The target is a PPM-type phosphatase domain-containing protein from Hyphomicrobiales, and the binder is a 66-residue minibinder.

Target sequence: MELDWAVHVRSYPGAPRGGDSGIVIPARDGALAALIDGAGHGLSAYHIAERARTFVYDNPDGEPDALLERLDQTLRGTSGAAISIARLRNGELSFCGIGNVQASLALRPLEMRVGVVGLRMRRPKIIRTELKRDVWFLMHTDGLSSPTHIPVGSAVHVARSLVEKFGSHNDDASVLALRWREPVR

Starting binder sequence: MKADFENYSDDPEEIREIAKKIIKEAKKIIKKNKKEINVKAKLGSVYFSFKFSPDGKLIDQIMSPA

Structure prediction before any mutation:
Amino acid sequence: MELDWAVHVRSYPGAPRGGDSGIVIPARDGALAALIDGAGHGLSAYHIAERARTFVYDNPDGEPDALLERLDQTLRGTSGAAISIARLRNGELSFCGIGNVQASLALRPLEMRVGVVGLRMRRPKIIRTELKRDVWFLMHTDGLSSPTHIPVGSAVHVARSLVEKFGSHNDDASVLALRWREPVR
Amino acid sequence: MKADFENYSDDPEEIREIAKKIIKEAKKIIKKNKKEINVKAKLGSVYFSFKFSPDGKLIDQIMSPA
Repeated sequence: MELDWAVHVRSYPGAPRGGDSGIVIPARDGALAALIDGAGHGLSAYHIAERARTFVYDNPDGEPDALLERLDQTLRGTSGAAISIARLRNGELSFCGIGNVQASLALRPLEMRVGVVGLRMRRPKIIRTELKRDVWFLMHTDGLSSPTHIPVGSAVHVARSLVEKFGSHNDDASVLALRWREPVR
Repeated sequence: MKADFENYSDDPEEIREIAKKIIKEAKKIIKKNKKEINVKAKLGSVYFSFKFSPDGKLIDQIMSPA
């Protein structure tokens, strides 16, 4: 069984650098995924998002809620970020989100907590649920209108198409798409 | 313009340094040619696709499994 995933980050055309960032770290039995919307503007938002992505990359074994608590410490003194993190392990999805990086299973929203990581974060609350085969797990930043449908195709096609169709031209727009693929032959 | 790059290492630190080098070289080419550039790279287990505007801004990036 294979994971089909993609991250598409599109920068706002009127800014020198985008403040969105994302990452997927594949693992033996799943993956760790994060999507980050750095707060503020210009280079500070870019550097905040980059710092958070690097932290996730360097800590691939953490649980989503524990990672968010550590990220809150790491981003202290900055304008912070909205961050959503998920871990897939053997068909179980563990999700935790702070702020407005939306997440869904088959377009049904997952609950998140209001706040800003590094600035105003209460104790994160982890959600554990099943990710069934061929069901889309999506995360997207607030520059993307909530999708009303998911096009047929690979994760790359989905991530590219969702940004094109639902992405605002007045903001950064980013999507992370993930599913289990067909059985191995 | 396209540039293809393949890295055989799975060391995360080596992958990061190679990615920085690729982006730096793409920016040099953009300064010289002032054209949109698409860069594709396979770095460890991840494909990267970058698009740079003619004025050197990174406007799109897509990551996916190699």

Everything below is computed, not measured: both the structures and the effects on binding come from a structure prediction model and its scoring of the interface.

The first candidate makes two swaps in the binder, R16Y on helix 1 and M63I on strand 4. Together they are predicted to impair binding, so the starting design remains the current lead. R16 forms a salt bridge with target D58. Y16 gives that up, hydrogen-bonding to E50 instead and resting against E50 and R53. At position 63 little changes: isoleucine, like methionine, touches target W5 and V7 and keeps the backbone pairing with V7. The lost charge pair with D58 is a plausible reason for the drop, but the two swaps are not separated here.

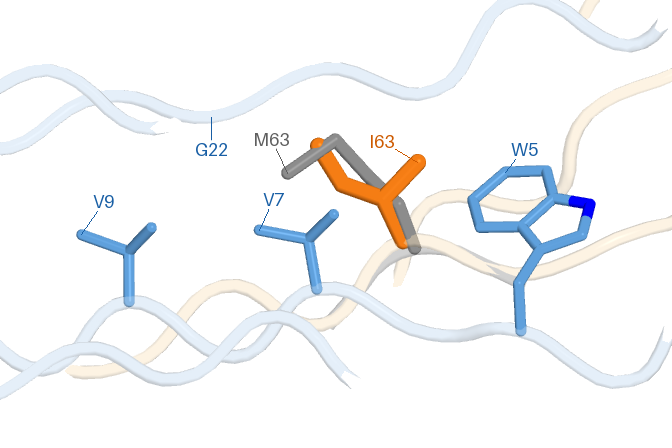
Close-up of M63I, with the old side chain in gray, the new one in orange and target residues W5, V7, V9 and G22 in blue. Only one of the repeated predictions is pictured each time, with dashes for its possible hydrogen bonds; the discussion ignores those that don't recur across predictions.

Next, R16Y comes back, this time with I62T on strand 4. This pair is predicted to bind better than the starting design and becomes the current lead. Y16 now sits against target R53 and Y57. I62 had only nonpolar contact with target H8 and R160, whereas T62 hydrogen-bonds to both and also touches V156. A likely reason is that threonine's hydroxyl suits these polar neighbors better than a purely greasy side chain does. Since R16Y also appeared in the weaker first pair, it can't be credited or blamed by itself.

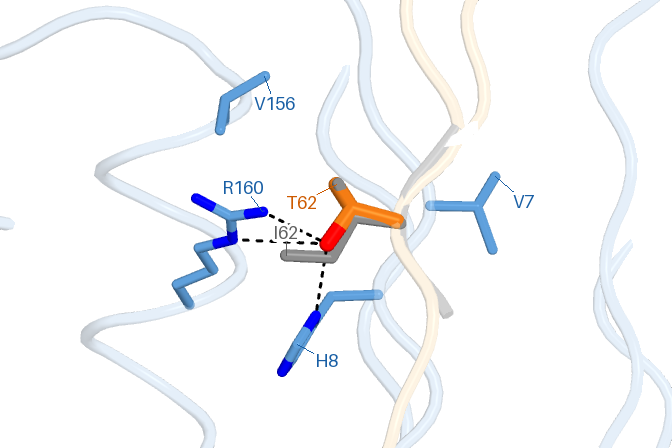
Close-up of I62T, with target residues V7, H8, V156 and R160.

The third candidate adds three swaps to that lead: E13K on helix 1, plus Q61E and M63I on strand 4. The combination is expected to help greatly, and all three are carried forward. E13 was a negative charge close to negatively charged target D58, while K13 places a positive charge against it. E61 keeps the strand's backbone bonds to target H8 and V9 and adds a salt bridge with R53. I63 keeps the contacts methionine had. Better charge matching at 13 and 61 is the natural inference, though the shares of the three swaps are unknown.

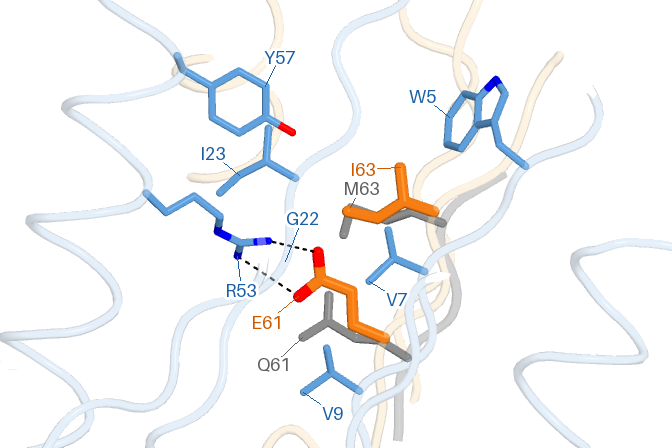
Close-up of M63I and Q61E, with target residues W5, V7, V9, G22, I23, R53 and Y57.

Now consider S45N in a loop and P65Y near the end of strand 4. This candidate is predicted to bind far worse than the current lead, which stays in place. S45 has only a marginal contact with target P26, and N45 loses it. P65 lies against target W5. Y65 still does, and even gains a backbone hydrogen bond with W5, but elsewhere binder P12 loses P60, V46 loses P26 and I63 loses V7. Those scattered losses may outweigh the new bond, and they can't be assigned to either swap.

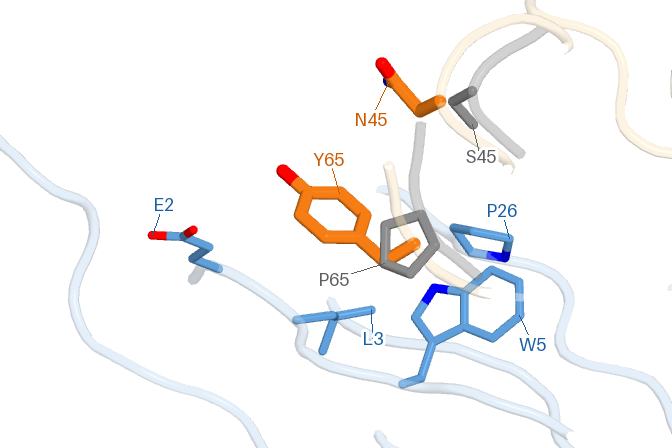
Close-up of P65Y and S45N, with target residues E2, L3, W5 and P26.

K13R + Y16W + P65V changes two helix positions and one strand position. It is predicted to be deleterious, and the current lead stands. R13 still touches target D58 and now forms a salt bridge with it. In the lead, Y16 hydrogen-bonds to E50 and R53 and touches R53, T54 and Y57; W16 keeps only the contacts with R53 and Y57. V65 stays on W5, reaches D4 and gains a backbone bond with W5. One reading is that tryptophan is big and aromatic enough but can't replace both of tyrosine's hydrogen bonds in this spot.

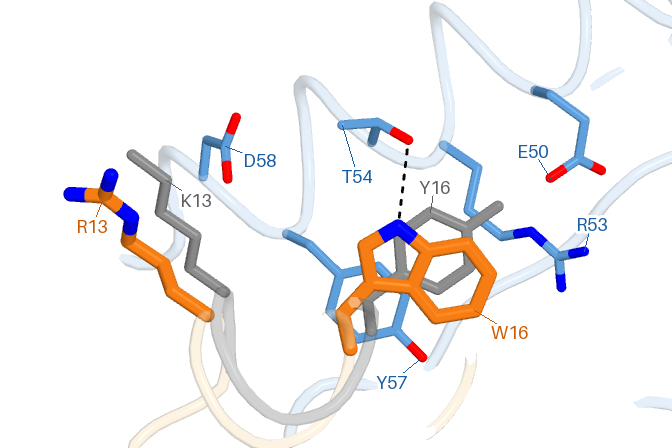
Close-up of Y16W and K13R, with target residues E50, R53, T54, Y57 and D58.

Two strand 4 swaps follow, I63Y and P65L. They are expected to hurt binding badly, so neither is kept. On paper Y63 looks attractive, since it holds on to W5, V7 and the backbone pairing and adds a hydrogen bond to target R53. L65 still touches W5. However, binder Y16 loses both its hydrogen bond and its contact with that same R53. Perhaps the new tyrosine simply competes with Y16 and E61 for one arginine, though P65L may contribute as well.

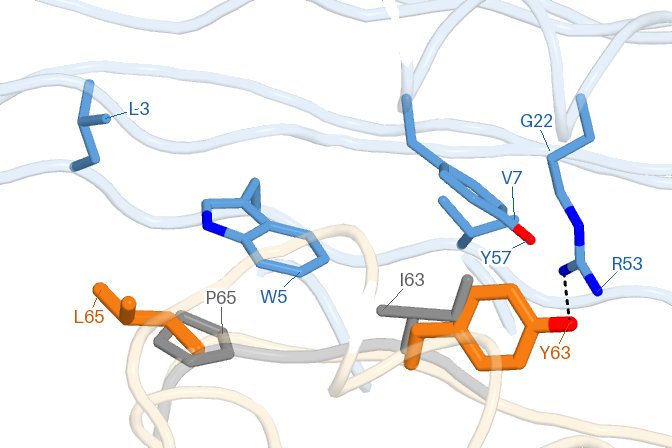
Close-up of I63Y and P65L, with target residues L3, W5, V7, G22, R53 and Y57.

S45D + E61Y + S64W is the next candidate, and it is predicted to bind worse than the current lead. Y61 keeps the backbone bonds to target H8 and V9 and touches V9, but the salt bridge with R53 is gone. W64 gains contact with A6 and V156, where serine had very little. D45 loses the faint contact with P26, and P12 lets go of I25 and P60. Swapping a charge for a neutral ring opposite an arginine is a reasonable suspect, but three swaps are in play.

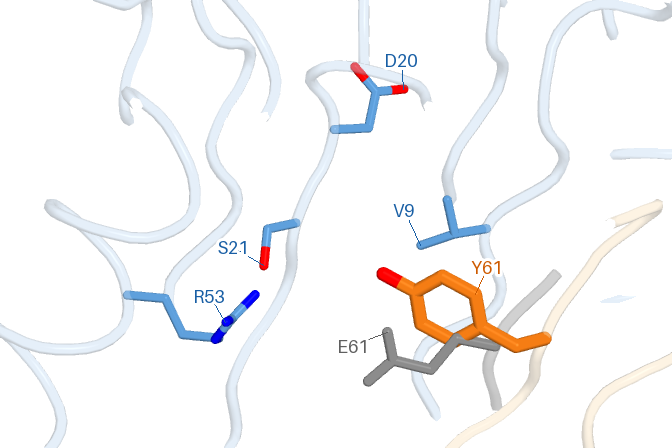
Close-up of E61Y, with target residues V9, D20, S21 and R53.

Y16E + L58Q + E61W touches the helix, a loop and strand 4. The prediction is a large loss of binding, and the whole binder shifts in its modelled pose. E16 makes a salt bridge with target R53 and reaches Y46, while W61 loses its own salt bridge with R53 and gains contact with V9. L58 had a backbone hydrogen bond to S11; Q58 loses it and lies against R10 instead. With the pose moving, no single swap can be held responsible, but moving the negative charge from 61 to 16 evidently doesn't preserve the interface.

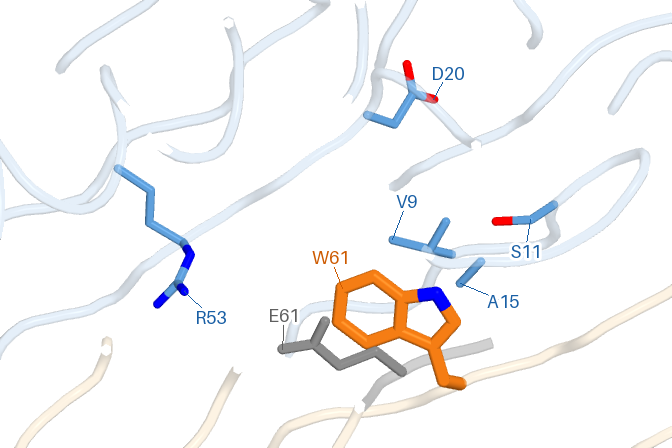
Close-up of E61W, with target residues V9, S11, A15, D20 and R53.

K57N in the loop and D60E on strand 4 make up the next candidate. It is predicted to be neutral, and the current lead is retained. The K57 side chain hydrogen-bonds to the target backbone at Y12, P13 and A15, and N57 keeps only the contact with P16. E60 touches H8 and R10 just as D60 did, which fits the two sharing the same charge. The lysine's bonds may therefore be worth little, or D60E may quietly compensate.

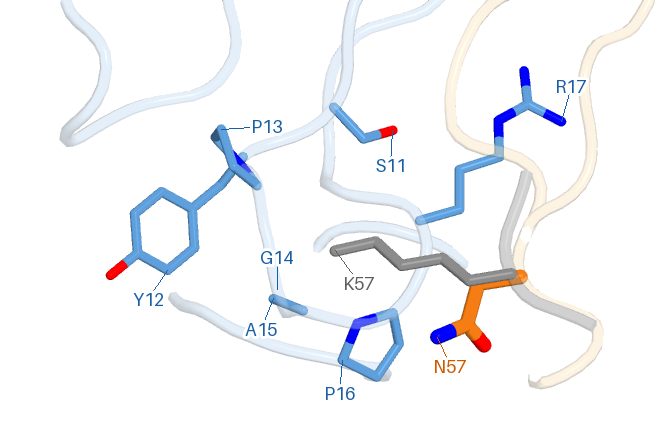
Close-up of K57N, with target residues S11, Y12, P13, G14, A15, P16 and R17.

K13I + K57F + S64M trades three polar side chains for nonpolar ones. This is predicted to impair binding. I13 still touches target D58, and Y57 too, but no longer brings a positive charge. F57 loses the hydrogen bonds to the target backbone and rests on A15 and P16, while M64 gains V156. Losing the charge that complements D58 is a sensible explanation, though not an isolated one.

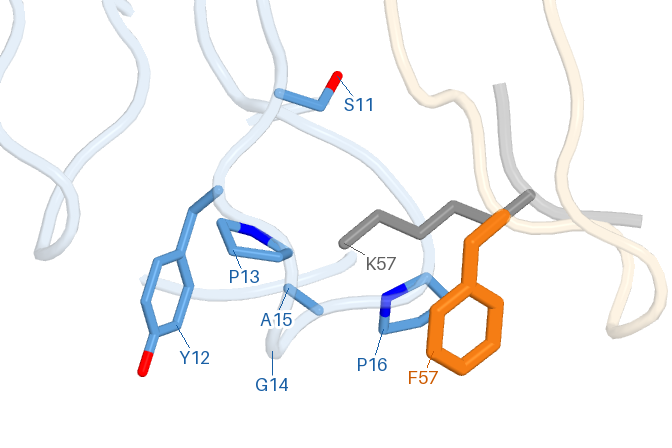
Close-up of K57F, with target residues S11, Y12, P13, G14, A15 and P16.

F48L on strand 3 comes with S64E on strand 4. The pair is predicted to bind much worse than the current lead. F48 had a slight contact with target Y57 that L48 lacks. E64 lies against V156, and a charged side chain gains little from a nonpolar valine. There are losses further off too: P12 leaves I25 and P60 for Y57, and Y16 loses its hydrogen bond to E50.

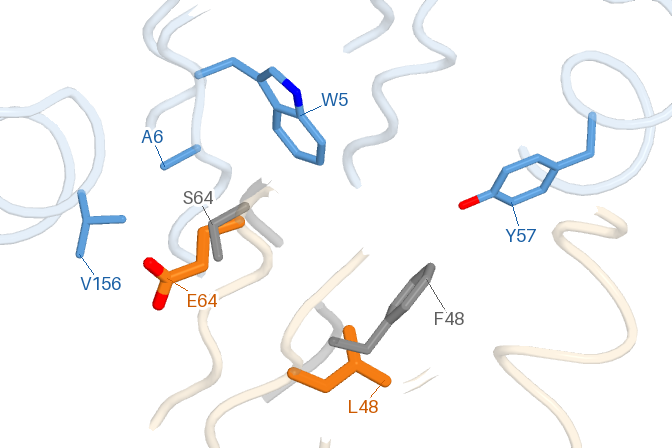
Close-up of S64E and F48L, with target residues W5, A6, Y57 and V156.

K13R + P65E revisits two positions. It is expected to hurt a great deal, and the current lead holds. R13 touches target D58, this time without a salt bridge. E65 stays on W5 and gains hydrogen bonds with it, including a backbone one, yet Y16 loses its bond to R53, P12 loses P60 and V46 loses P26. A negative charge against W5's largely nonpolar ring is probably a poor trade for proline.

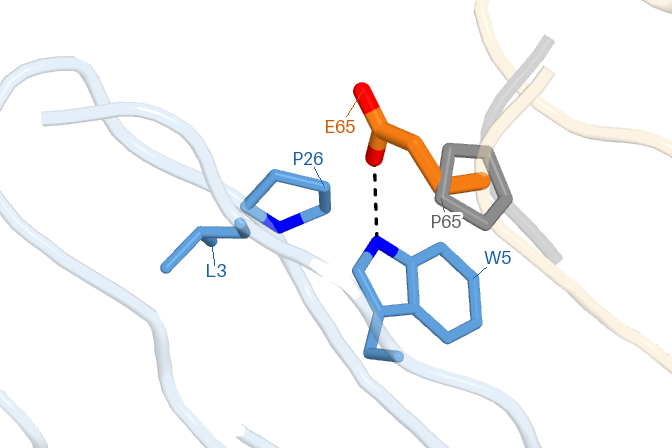
Close-up of P65E, with target residues L3, W5 and P26.

Y16F + K27P puts both swaps on helix 1. It is predicted to bind worse. F16 keeps tyrosine's contacts with target R53, T54 and Y57 but loses the hydrogen bonds to E50 and R53, as it has no hydroxyl. That is the cleanest inference available. K27 sat near the like-charged R17, and P27 removes that clash, but proline is also a poor fit inside a helix, so the blame may be shared.

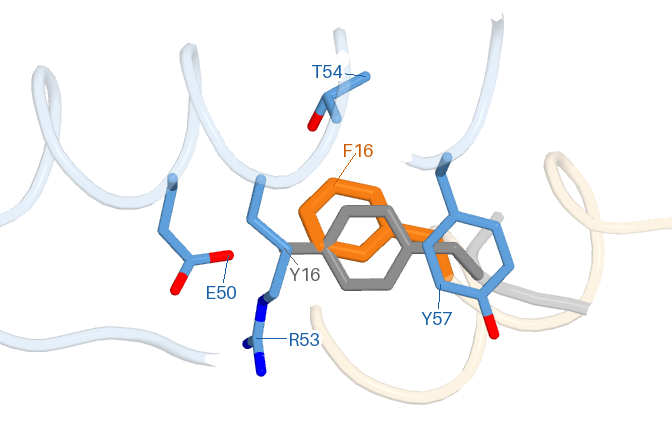
Close-up of Y16F, with target residues E50, R53, T54 and Y57.

I23M on helix 1 and I59L on strand 4 are both swaps between nonpolar residues. They are predicted to be beneficial together, and this candidate becomes the current lead. Position 23 has no steady target contact before or after, and L59 keeps the same backbone pairing with target S11. The only gain is K57 touching P13. The contacts don't really explain the improvement.

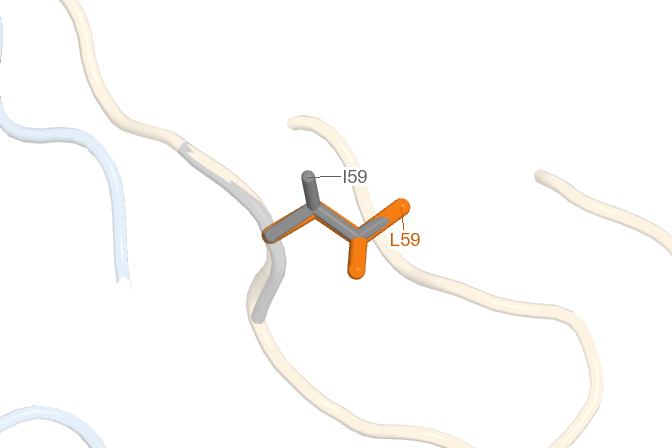
Close-up of I59L, with no target residue close enough to be drawn.

The last candidate is S49E on strand 3 with K57N in the loop. It is predicted to bind worse, so the current lead stays. E49 gains a salt bridge with target R160, where serine made no contact. N57 loses the hydrogen bonds to the backbone of Y12 and A15 and moves from P13 to P16. Because K57N was neutral in its earlier pairing, those lost bonds are not a sure explanation, and the contacts leave the matter open.

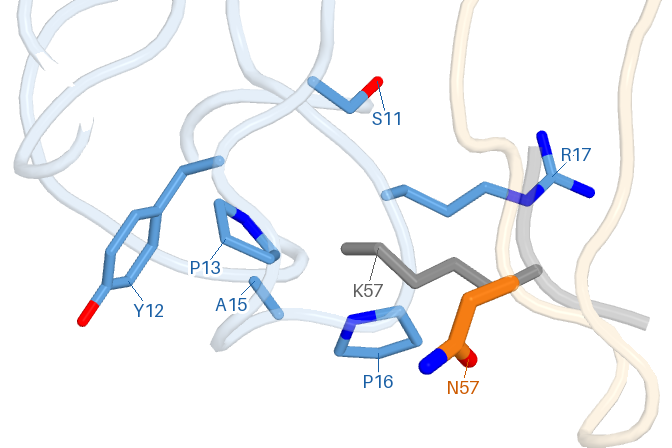
Close-up of K57N, with target residues S11, Y12, P13, A15, P16 and R17.

The overall best is therefore the starting design plus E13K, R16Y, I23M, I59L, Q61E, I62T and M63I, and it is predicted to bind far better than the start.

Final binder sequence: MKADFENYSDDPKEIYEIAKKIMKEAKKIIKKNKKEINVKAKLGSVYFSFKFSPDGKLLDETISPA

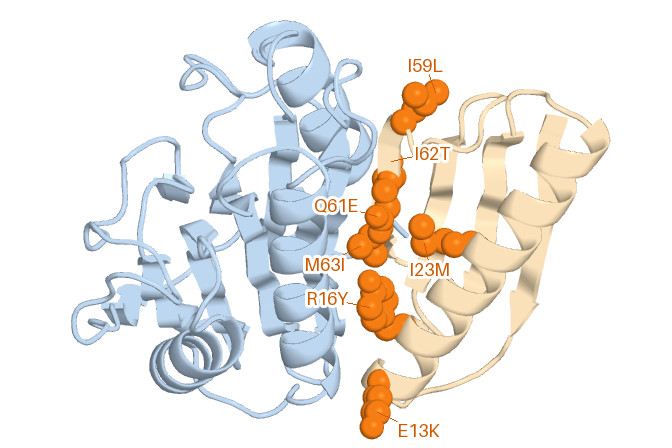
The whole final complex, with the target in pale blue, the binder in pale orange and the side chains that differ from the start as orange spheres.

So what does this target want? The predictions favor a strand 4 that pairs with the target's backbone from W5 to S11, and a helix 1 that covers E50 to D58. On the helix, position 13 suits a positive charge facing D58; arginine appeared only in weaker combinations, so lysine is the safer choice. Position 16 suits tyrosine, whose ring and hydroxyl both find partners, and W, F and E all came in candidates that scored worse. On the strand, 61 suits glutamate for R53, 62 a small polar threonine near H8 and R160, and 63 a compact nonpolar side chain against W5 and V7. Keep proline at 65: Y, V, L and E all appeared in losing combinations, even when they gained a bond to W5. Be wary of enlarging or charging S64, since W, M and E fared no better. Position 57 is less clear, as asparagine was neutral once and part of a weaker pair once. Most of these swaps were tested in company, so treat each as a lean, not a rule. Above all, a new contact is not a gain if it costs the ones already holding R53, E50 and W5.